# Shaping a minibinder against a metaxin-2 homolog

Here is our target, the metaxin-2 homolog of Caenorhabditis elegans: MSSSGVITQLVTDALSMNAAQDWEDVSLFTPYLNDQALMYDFADCLAVQTFLRMTSLPFNVRQRPNVDFISPDGVVPLLKINKTLITGFNAIVDFVHKKGVTLTSHLSETQVADMRANISMIEHLLTTVEKFVLWNHDETYDKVTKLRYGSVYHWPLSSVLPFVKRRKILEELSDKDWDTKTMDEVGEQADKVFRALSAQLGSQKYLTGDLPTEADALLFGHMYTLITVR

And here is the 75-residue minibinder we start from: MSERERQVQELMDVLDELLFDLPDGVYSREELGELDVLYGMVRYLLKNIDNFSEEDRAIYNFVKKELKEEFGIEV

Backbone model:
């Protein structure tokens, strides 16, 4: 083996050791996925787990009842590494990229832009549709959302915390001018998203071609949730 | 850092340890939920540290009282 090959191996080993030291005792904090998490939070938590597994980065899932109170913007899941807390799918993906681990090194700049547009469409439109259905519709709130979100508590917190959360979500929907939409209009928005994603996918295995990216992890999280969680 | 900021940071450091450094099973789901809410309150106080109102001081005192009375932790 040439001296160049030995030097290359030594550098590779040092980089691997540094990455391992930086990525130790990593915890992913989620709501209680089976009992409490609503559709959009379950989807995002599954998306992050899928993404991290696609990168082969190890992590432990730890469930907490009010994880969204820890997050400044109410966004879950939370990644905890040492004293650093990173919240939400996009911030976690960005953090992993800054550590030198990426799923997009094979993509052109145009393909990355298309991937980011797909992520944005899922994050802005599908999540908003899901929040509208769960929090804006009175019957769904009373029969499903309130009971599930508050399920880990005894009364009165089982009612108070869902009520407080509902106010926040309804304000968010109002800021987007969604509070005046009908269920039929919301359904049409969901249909547009699915048609656009289907067109982007075409006959390809993944959204960008033959290899999966973070956009595929996000799509998987939402599609799995829509298929399995009623 | 100011004395006020140090006091609020001490609450944050305690809550950070309770939520993130302890193994599962030390606290019930309800207790963890309360600790999560207290953490959010202290994060809010740190965000507003330069414009600390009487209401913010009441929140600080509330968090300190809850840690002592409900969890046996004196900060």

The site centres on the target's hydrophobic F69 and I70. Nearby strands supply F29, R62, R64, K80 and L85, and loops add P65, N66, V152, Y153 and H154. The binder meets this surface with its first two helices and the loop between them.

Every structure and binding effect here is a prediction, and could be mistaken. We build each mutant on the running best and judge it against that design.

## The second helix and the approach to it

We begin with Y39->F and G40->V. In comparison to the running best, the binder carrying them shows a large loss of predicted affinity. Both sit in the second helix, where Y39 rests on the target's I70 and G40 just grazes its F69. The mutant cannot be placed reliably, so we have no new contacts to read. A branched valine may fit poorly beside F69, but we cannot separate that from the loss of the tyrosine hydroxyl.

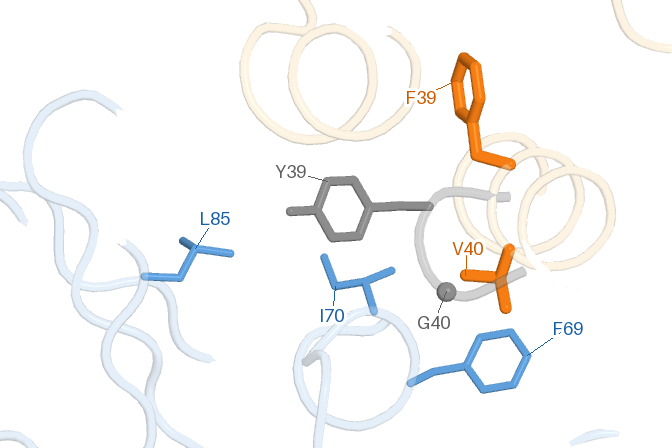
G40->V and Y39->F are shown beside the target's F69, I70 and L85, with old side chains gray, new ones orange and target residues blue. Each close-up shows one of several predicted models, with close polar atoms joined by dashes; the text counts only contacts that most of the models share.

In this binder, L22->Y with L32->Y is predicted to reduce binding. The loop residue L22 hydrogen-bonds through its backbone to the target's R62, while L32, in the second helix, lies against the target's R64 and P65. No dependable pose emerges with the tyrosines. Perhaps one ring is too bulky for its place.

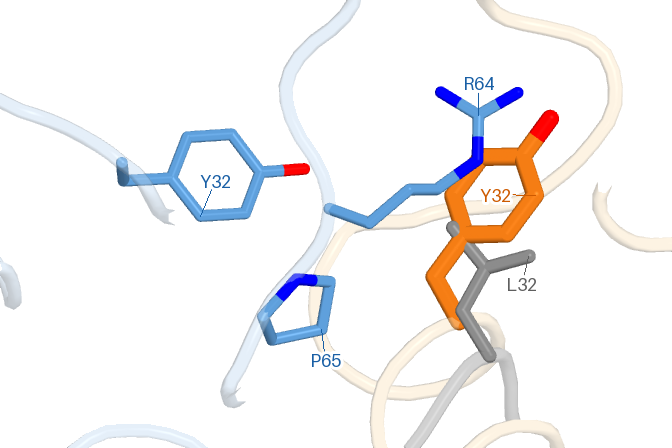
L32->Y is shown with the target's Y32, R64 and P65.

Introduce D16->E and G33->S, and what you get is a decline in modelled binding. D16, in the first helix, forms a salt bridge with the target's K80, and the backbone of G33, in the second, bonds to its N66. Glutamate keeps the charge but reaches farther, and serine adds a side chain where there was none. The mutant's placement is too uncertain to say which matters.

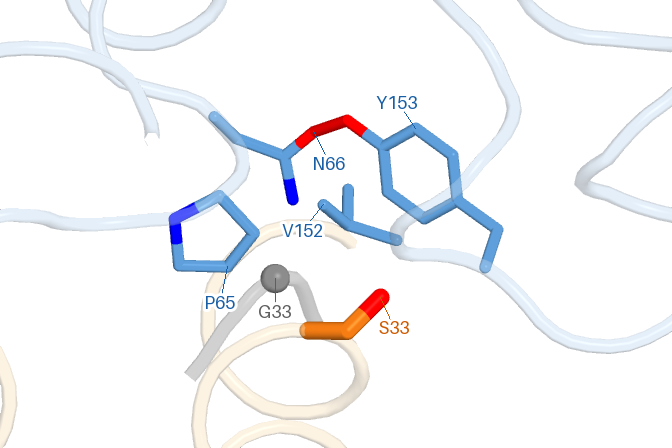
G33->S is shown among the target's P65, N66, V152 and Y153.

## Around the target's P65 and the neighbouring strands

Compared with the running best, the binder carrying L22->S and D36->Q shows a gain in predicted affinity. The backbone at 22 now bonds to the target's R64 as well as R62. In the second helix, D36 lay against the target's N66 and I70 and bonded to the N66 backbone. Glutamine instead lies across P65, F69 and I70, bonding to the P65 backbone and to Y153.

A neutral side chain may suit this partly hydrophobic spot better than a charge, though either substitution could be responsible. The binder's L19, G33 and V37 give up contacts, yet this becomes the running best, and we carry S22 and Q36 forward.

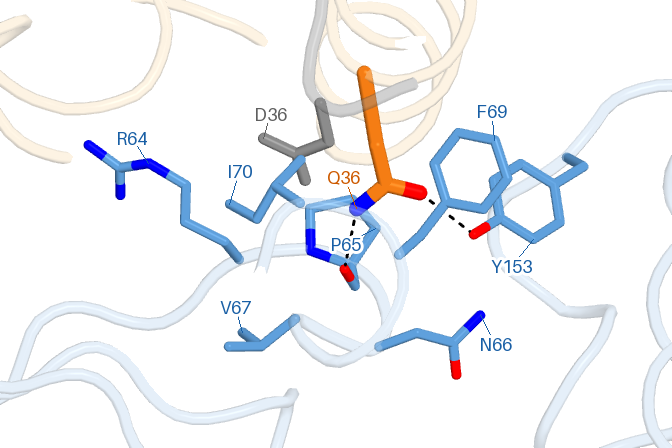
D36->Q is shown with target residues including P65, N66, F69, I70 and Y153.

Here, F20->V with R29->L sharply reduces computed binding. F20, in the first helix, nestles among the target's F29, I70, L78, K80 and L85. R29, in the second, touches the target's Y32 and V152 and forms a salt bridge with D35. The mutant has no trustworthy pose. Valine probably cannot fill the ring's space, and leucine has no charge to offer D35.

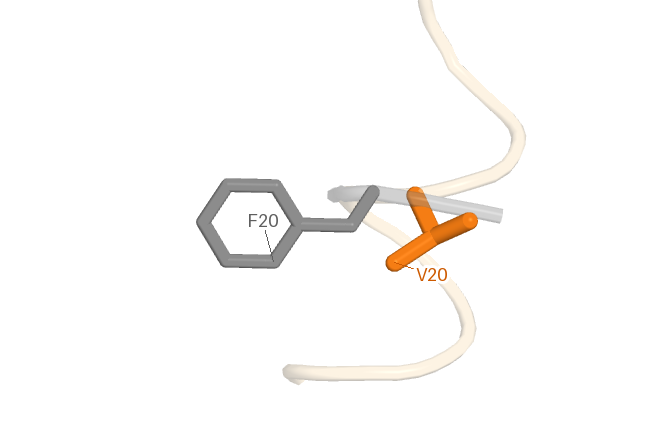
F20->V is shown with the old binder laid onto the new pose, where no target residue is close enough to draw.

Make G33->S and Q36->S, and you get a decline in predicted binding. Where glycine made only glancing contact, S33 presses on the target's P65 and Y153 and bonds to N66 and the V152 backbone. S36 also bonds to N66, but loses glutamine's contact with P65, F69 and I70. New hydrogen bonds evidently guarantee nothing, perhaps because polar groups must shed water to make them.

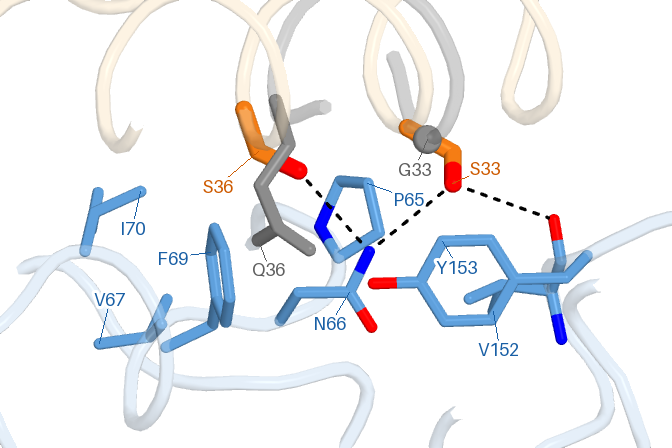
Q36->S and G33->S are shown with target residues including P65, N66, V152 and Y153.

## The flanks of the interface

Against the running best, the binder carrying E34->K and Y39->F shows a loss of predicted affinity. Position 34, in the second helix, has no lasting target contact with either charge, and the ring at 39 stays on the target's I70. Elsewhere, some contacts form and others break, including the salt bridge from the binder's D24 to the target's R62. The local contacts don't explain this result.

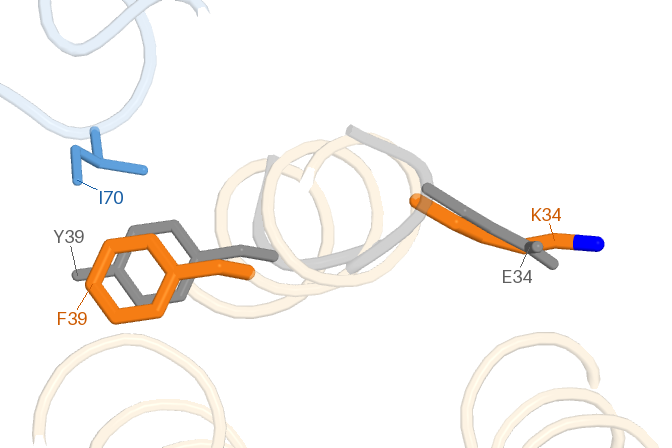
Y39->F and E34->K are shown with the target's I70.

In this binder, D21->Q with E30->V does not appreciably alter modelled binding. Position 21, ending the first helix, only brushes the target's R62 and K80 either way. In the second helix, valine leans on the target's H154 as glutamate did. Neither negative charge seems essential, and we leave the running best as it is.

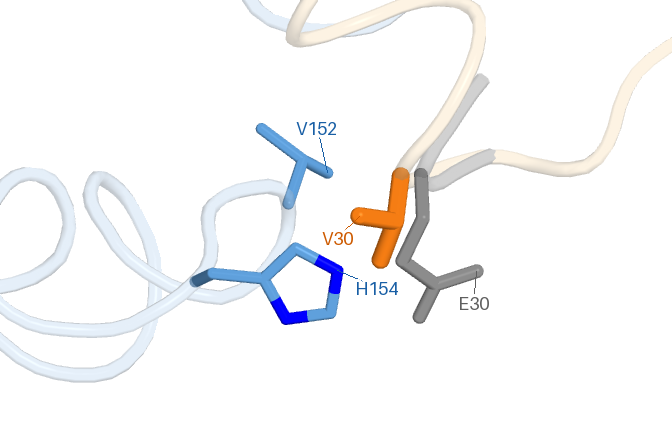
E30->V is shown beside the target's V152 and H154.

## Facing the target's F69 and I70

Introduce Q36->F and G40->W, and what you get is a steep decline in predicted binding. Phenylalanine cannot make glutamine's hydrogen bonds to the target's P65 and Y153, and tryptophan puts the largest side chain where glycine skimmed F69. No reliable pose is found. The patch is hydrophobic, but this pair of rings probably crowds the helix off it.

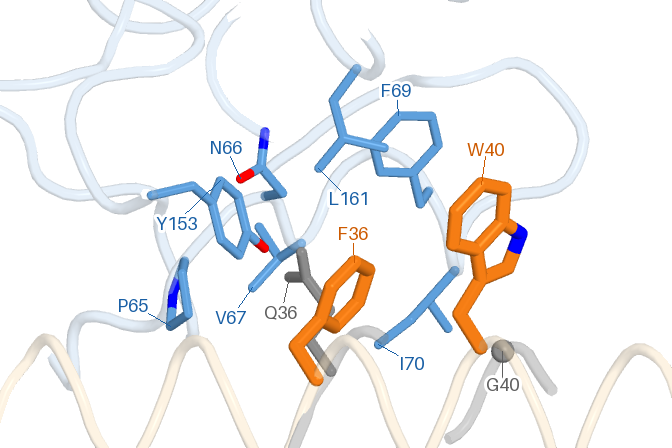
Q36->F and G40->W are shown with target residues including F69, I70, Y153 and L161.

Relative to the running best, the binder carrying E34->L and Q36->A shows a gain in computed affinity. L34 just reaches the target's Y153, where glutamate had no lasting contact. A36 gives up glutamine's hydrogen bonds and touches only I70. Around it, the binder's L19 regains the target's I70, V37 settles on Y153, and the G33 backbone bonds to that same tyrosine.

Small, helix-friendly alanine may let its neighbours seat better, although leucine may contribute too. We carry both forward.

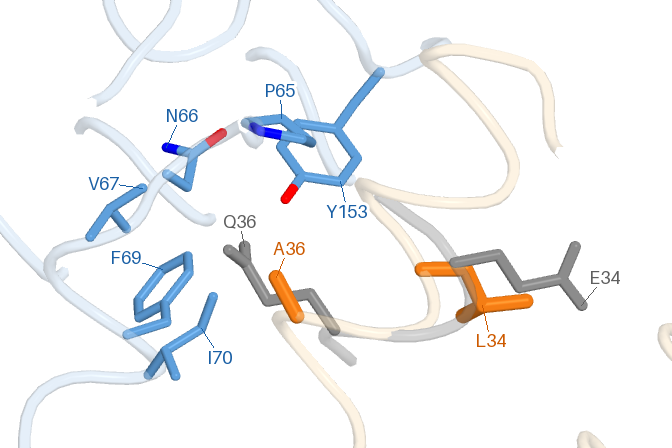
Q36->A and E34->L are shown with target residues including P65, F69, I70 and Y153.

In this new running best, S22->I with A36->S leaves predicted binding about where it was. The backbone at 22 keeps its bond to the target's R62 and loses the one to R64. S36 stays on the target's I70 and adds a bond to the P65 backbone, while the binder's R43 lets go of the target's S71. These trades may simply cancel, and we keep neither substitution.

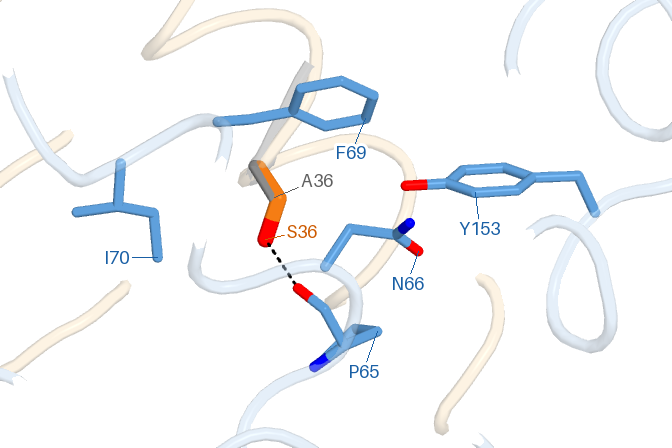
A36->S is shown among the target's P65, N66, F69, I70 and Y153.

Bring in S22->Q and G40->P, and you get an improvement in modelled binding. Q22 keeps only the backbone bond to the target's R62. P40 sits against F69, which glycine hardly reached. Meanwhile, the binder's D16 loses the target's K80, and F20 loses L78.

Proline often disrupts helices, but here its compact ring supplies hydrophobic contact. That is a plausible source of the gain, though no mutant tests it alone. Q22 and P40 join the running best.

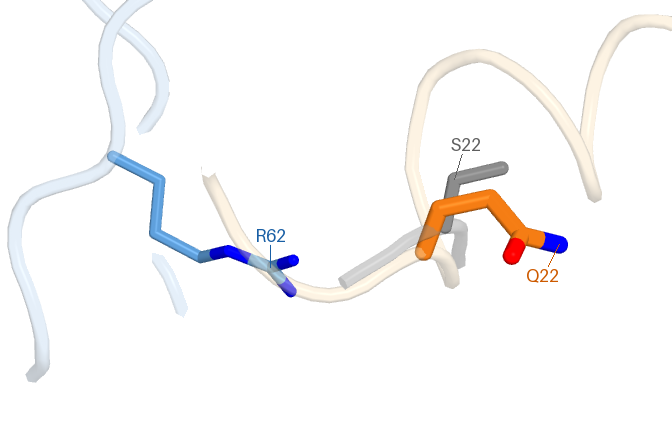
S22->Q is shown beside the target's R62.

## Toward the target's Y153 and H154

In comparison to the running best, the binder carrying V37->I and L38->F shows essentially no change in predicted affinity. In the second helix, I37 keeps valine's contacts with the target's F69 and Y153 and extends to L161. Position 38 stays clear of the target either way. The extra reach brings no evident benefit, so we keep V37 and L38.

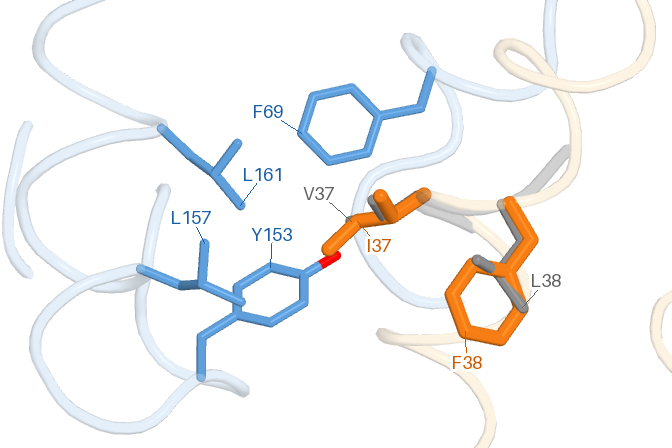
V37->I and L38->F are shown with the target's F69, Y153, L157 and L161.

In this binder, A36->S with E55->L is expected to reduce binding. Position 55, in the third helix, has no lasting target contact before or after. S36 trades alanine's contact with the target's I70 for a bond to Y153. The binder's G33 loses its own bond to Y153, V37 leaves F69, and the F20 backbone releases R62. Serine may be competing for the tyrosine, but it was tolerated earlier, so the changed background or L55 may matter.

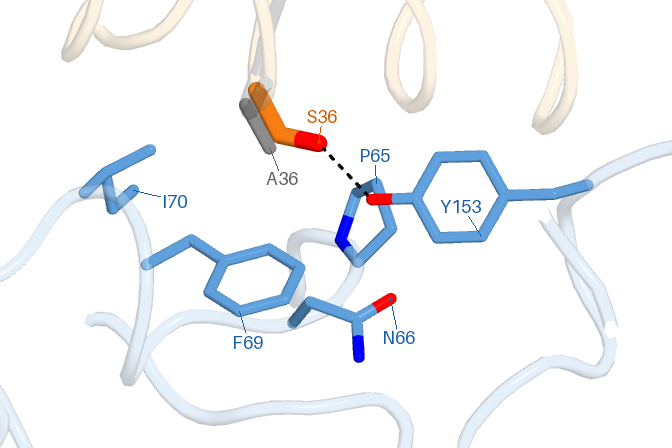
A36->S is shown with the target's P65, N66, F69, I70 and Y153.

Introduce E30->N and P40->M, and what you get is no real shift in predicted binding. N30 keeps the hydrogen bond to the target's H154 without glutamate's packing. M40 covers the target's F69 as proline did, suggesting that nonpolar contact matters more than proline's particular shape. Neither substitution is carried forward.

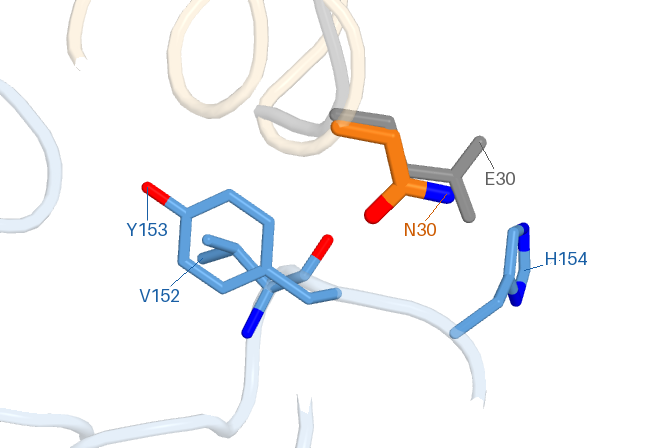
E30->N is shown beside the target's V152, Y153 and H154.

## The whole interface

The best design overall differs from the start by L22->Q, E34->L, D36->A and G40->P. It is predicted to bind far better, and its interface is modelled with confidence.

Here is its sequence: MSERERQVQELMDVLDELLFDQPDGVYSREELGLLAVLYPMVRYLLKNIDNFSEEDRAIYNFVKKELKEEFGIEV

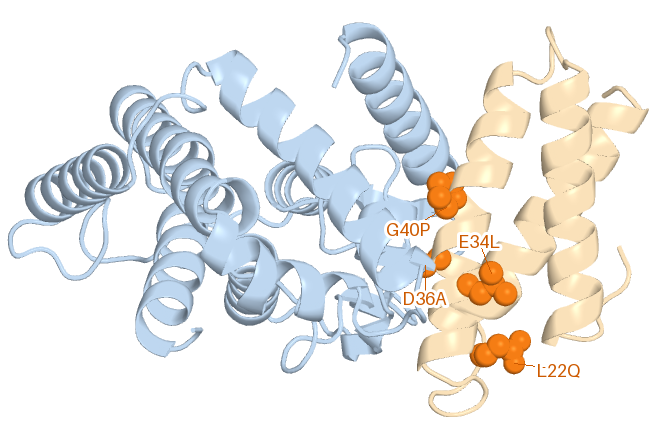
The final complex shows the target in pale blue and the binder in pale orange, with side chains that differ from the start as orange spheres.

So what does this target want? The predictions favor nonpolar cover over its F69 and I70, supplied by the binder's L19, F20, A36, V37, Y39 and P40. They favor a small alanine at 36, valine or isoleucine at 37, and proline or methionine at 40. They also favor keeping G33, whose backbone bonds to the target's Y153.

Around that core, the favored design keeps aromatic F20 against the target's strands, L32 on its R64 and P65, and complementary charges, with the binder's D24 facing R64 and R29 facing D35. Binder position 22 works through its backbone and accepts several side chains, and position 30 is similarly forgiving.

The predictions argue against shrinking F20 while removing the charge at 29, and against aromatic pairs at 22 and 32 or at 36 and 40. Every mutant with serine at 33, phenylalanine at 39 or valine at 40 also fares worse. Since the substitutions always come in pairs, treat each single-position lesson as an inference.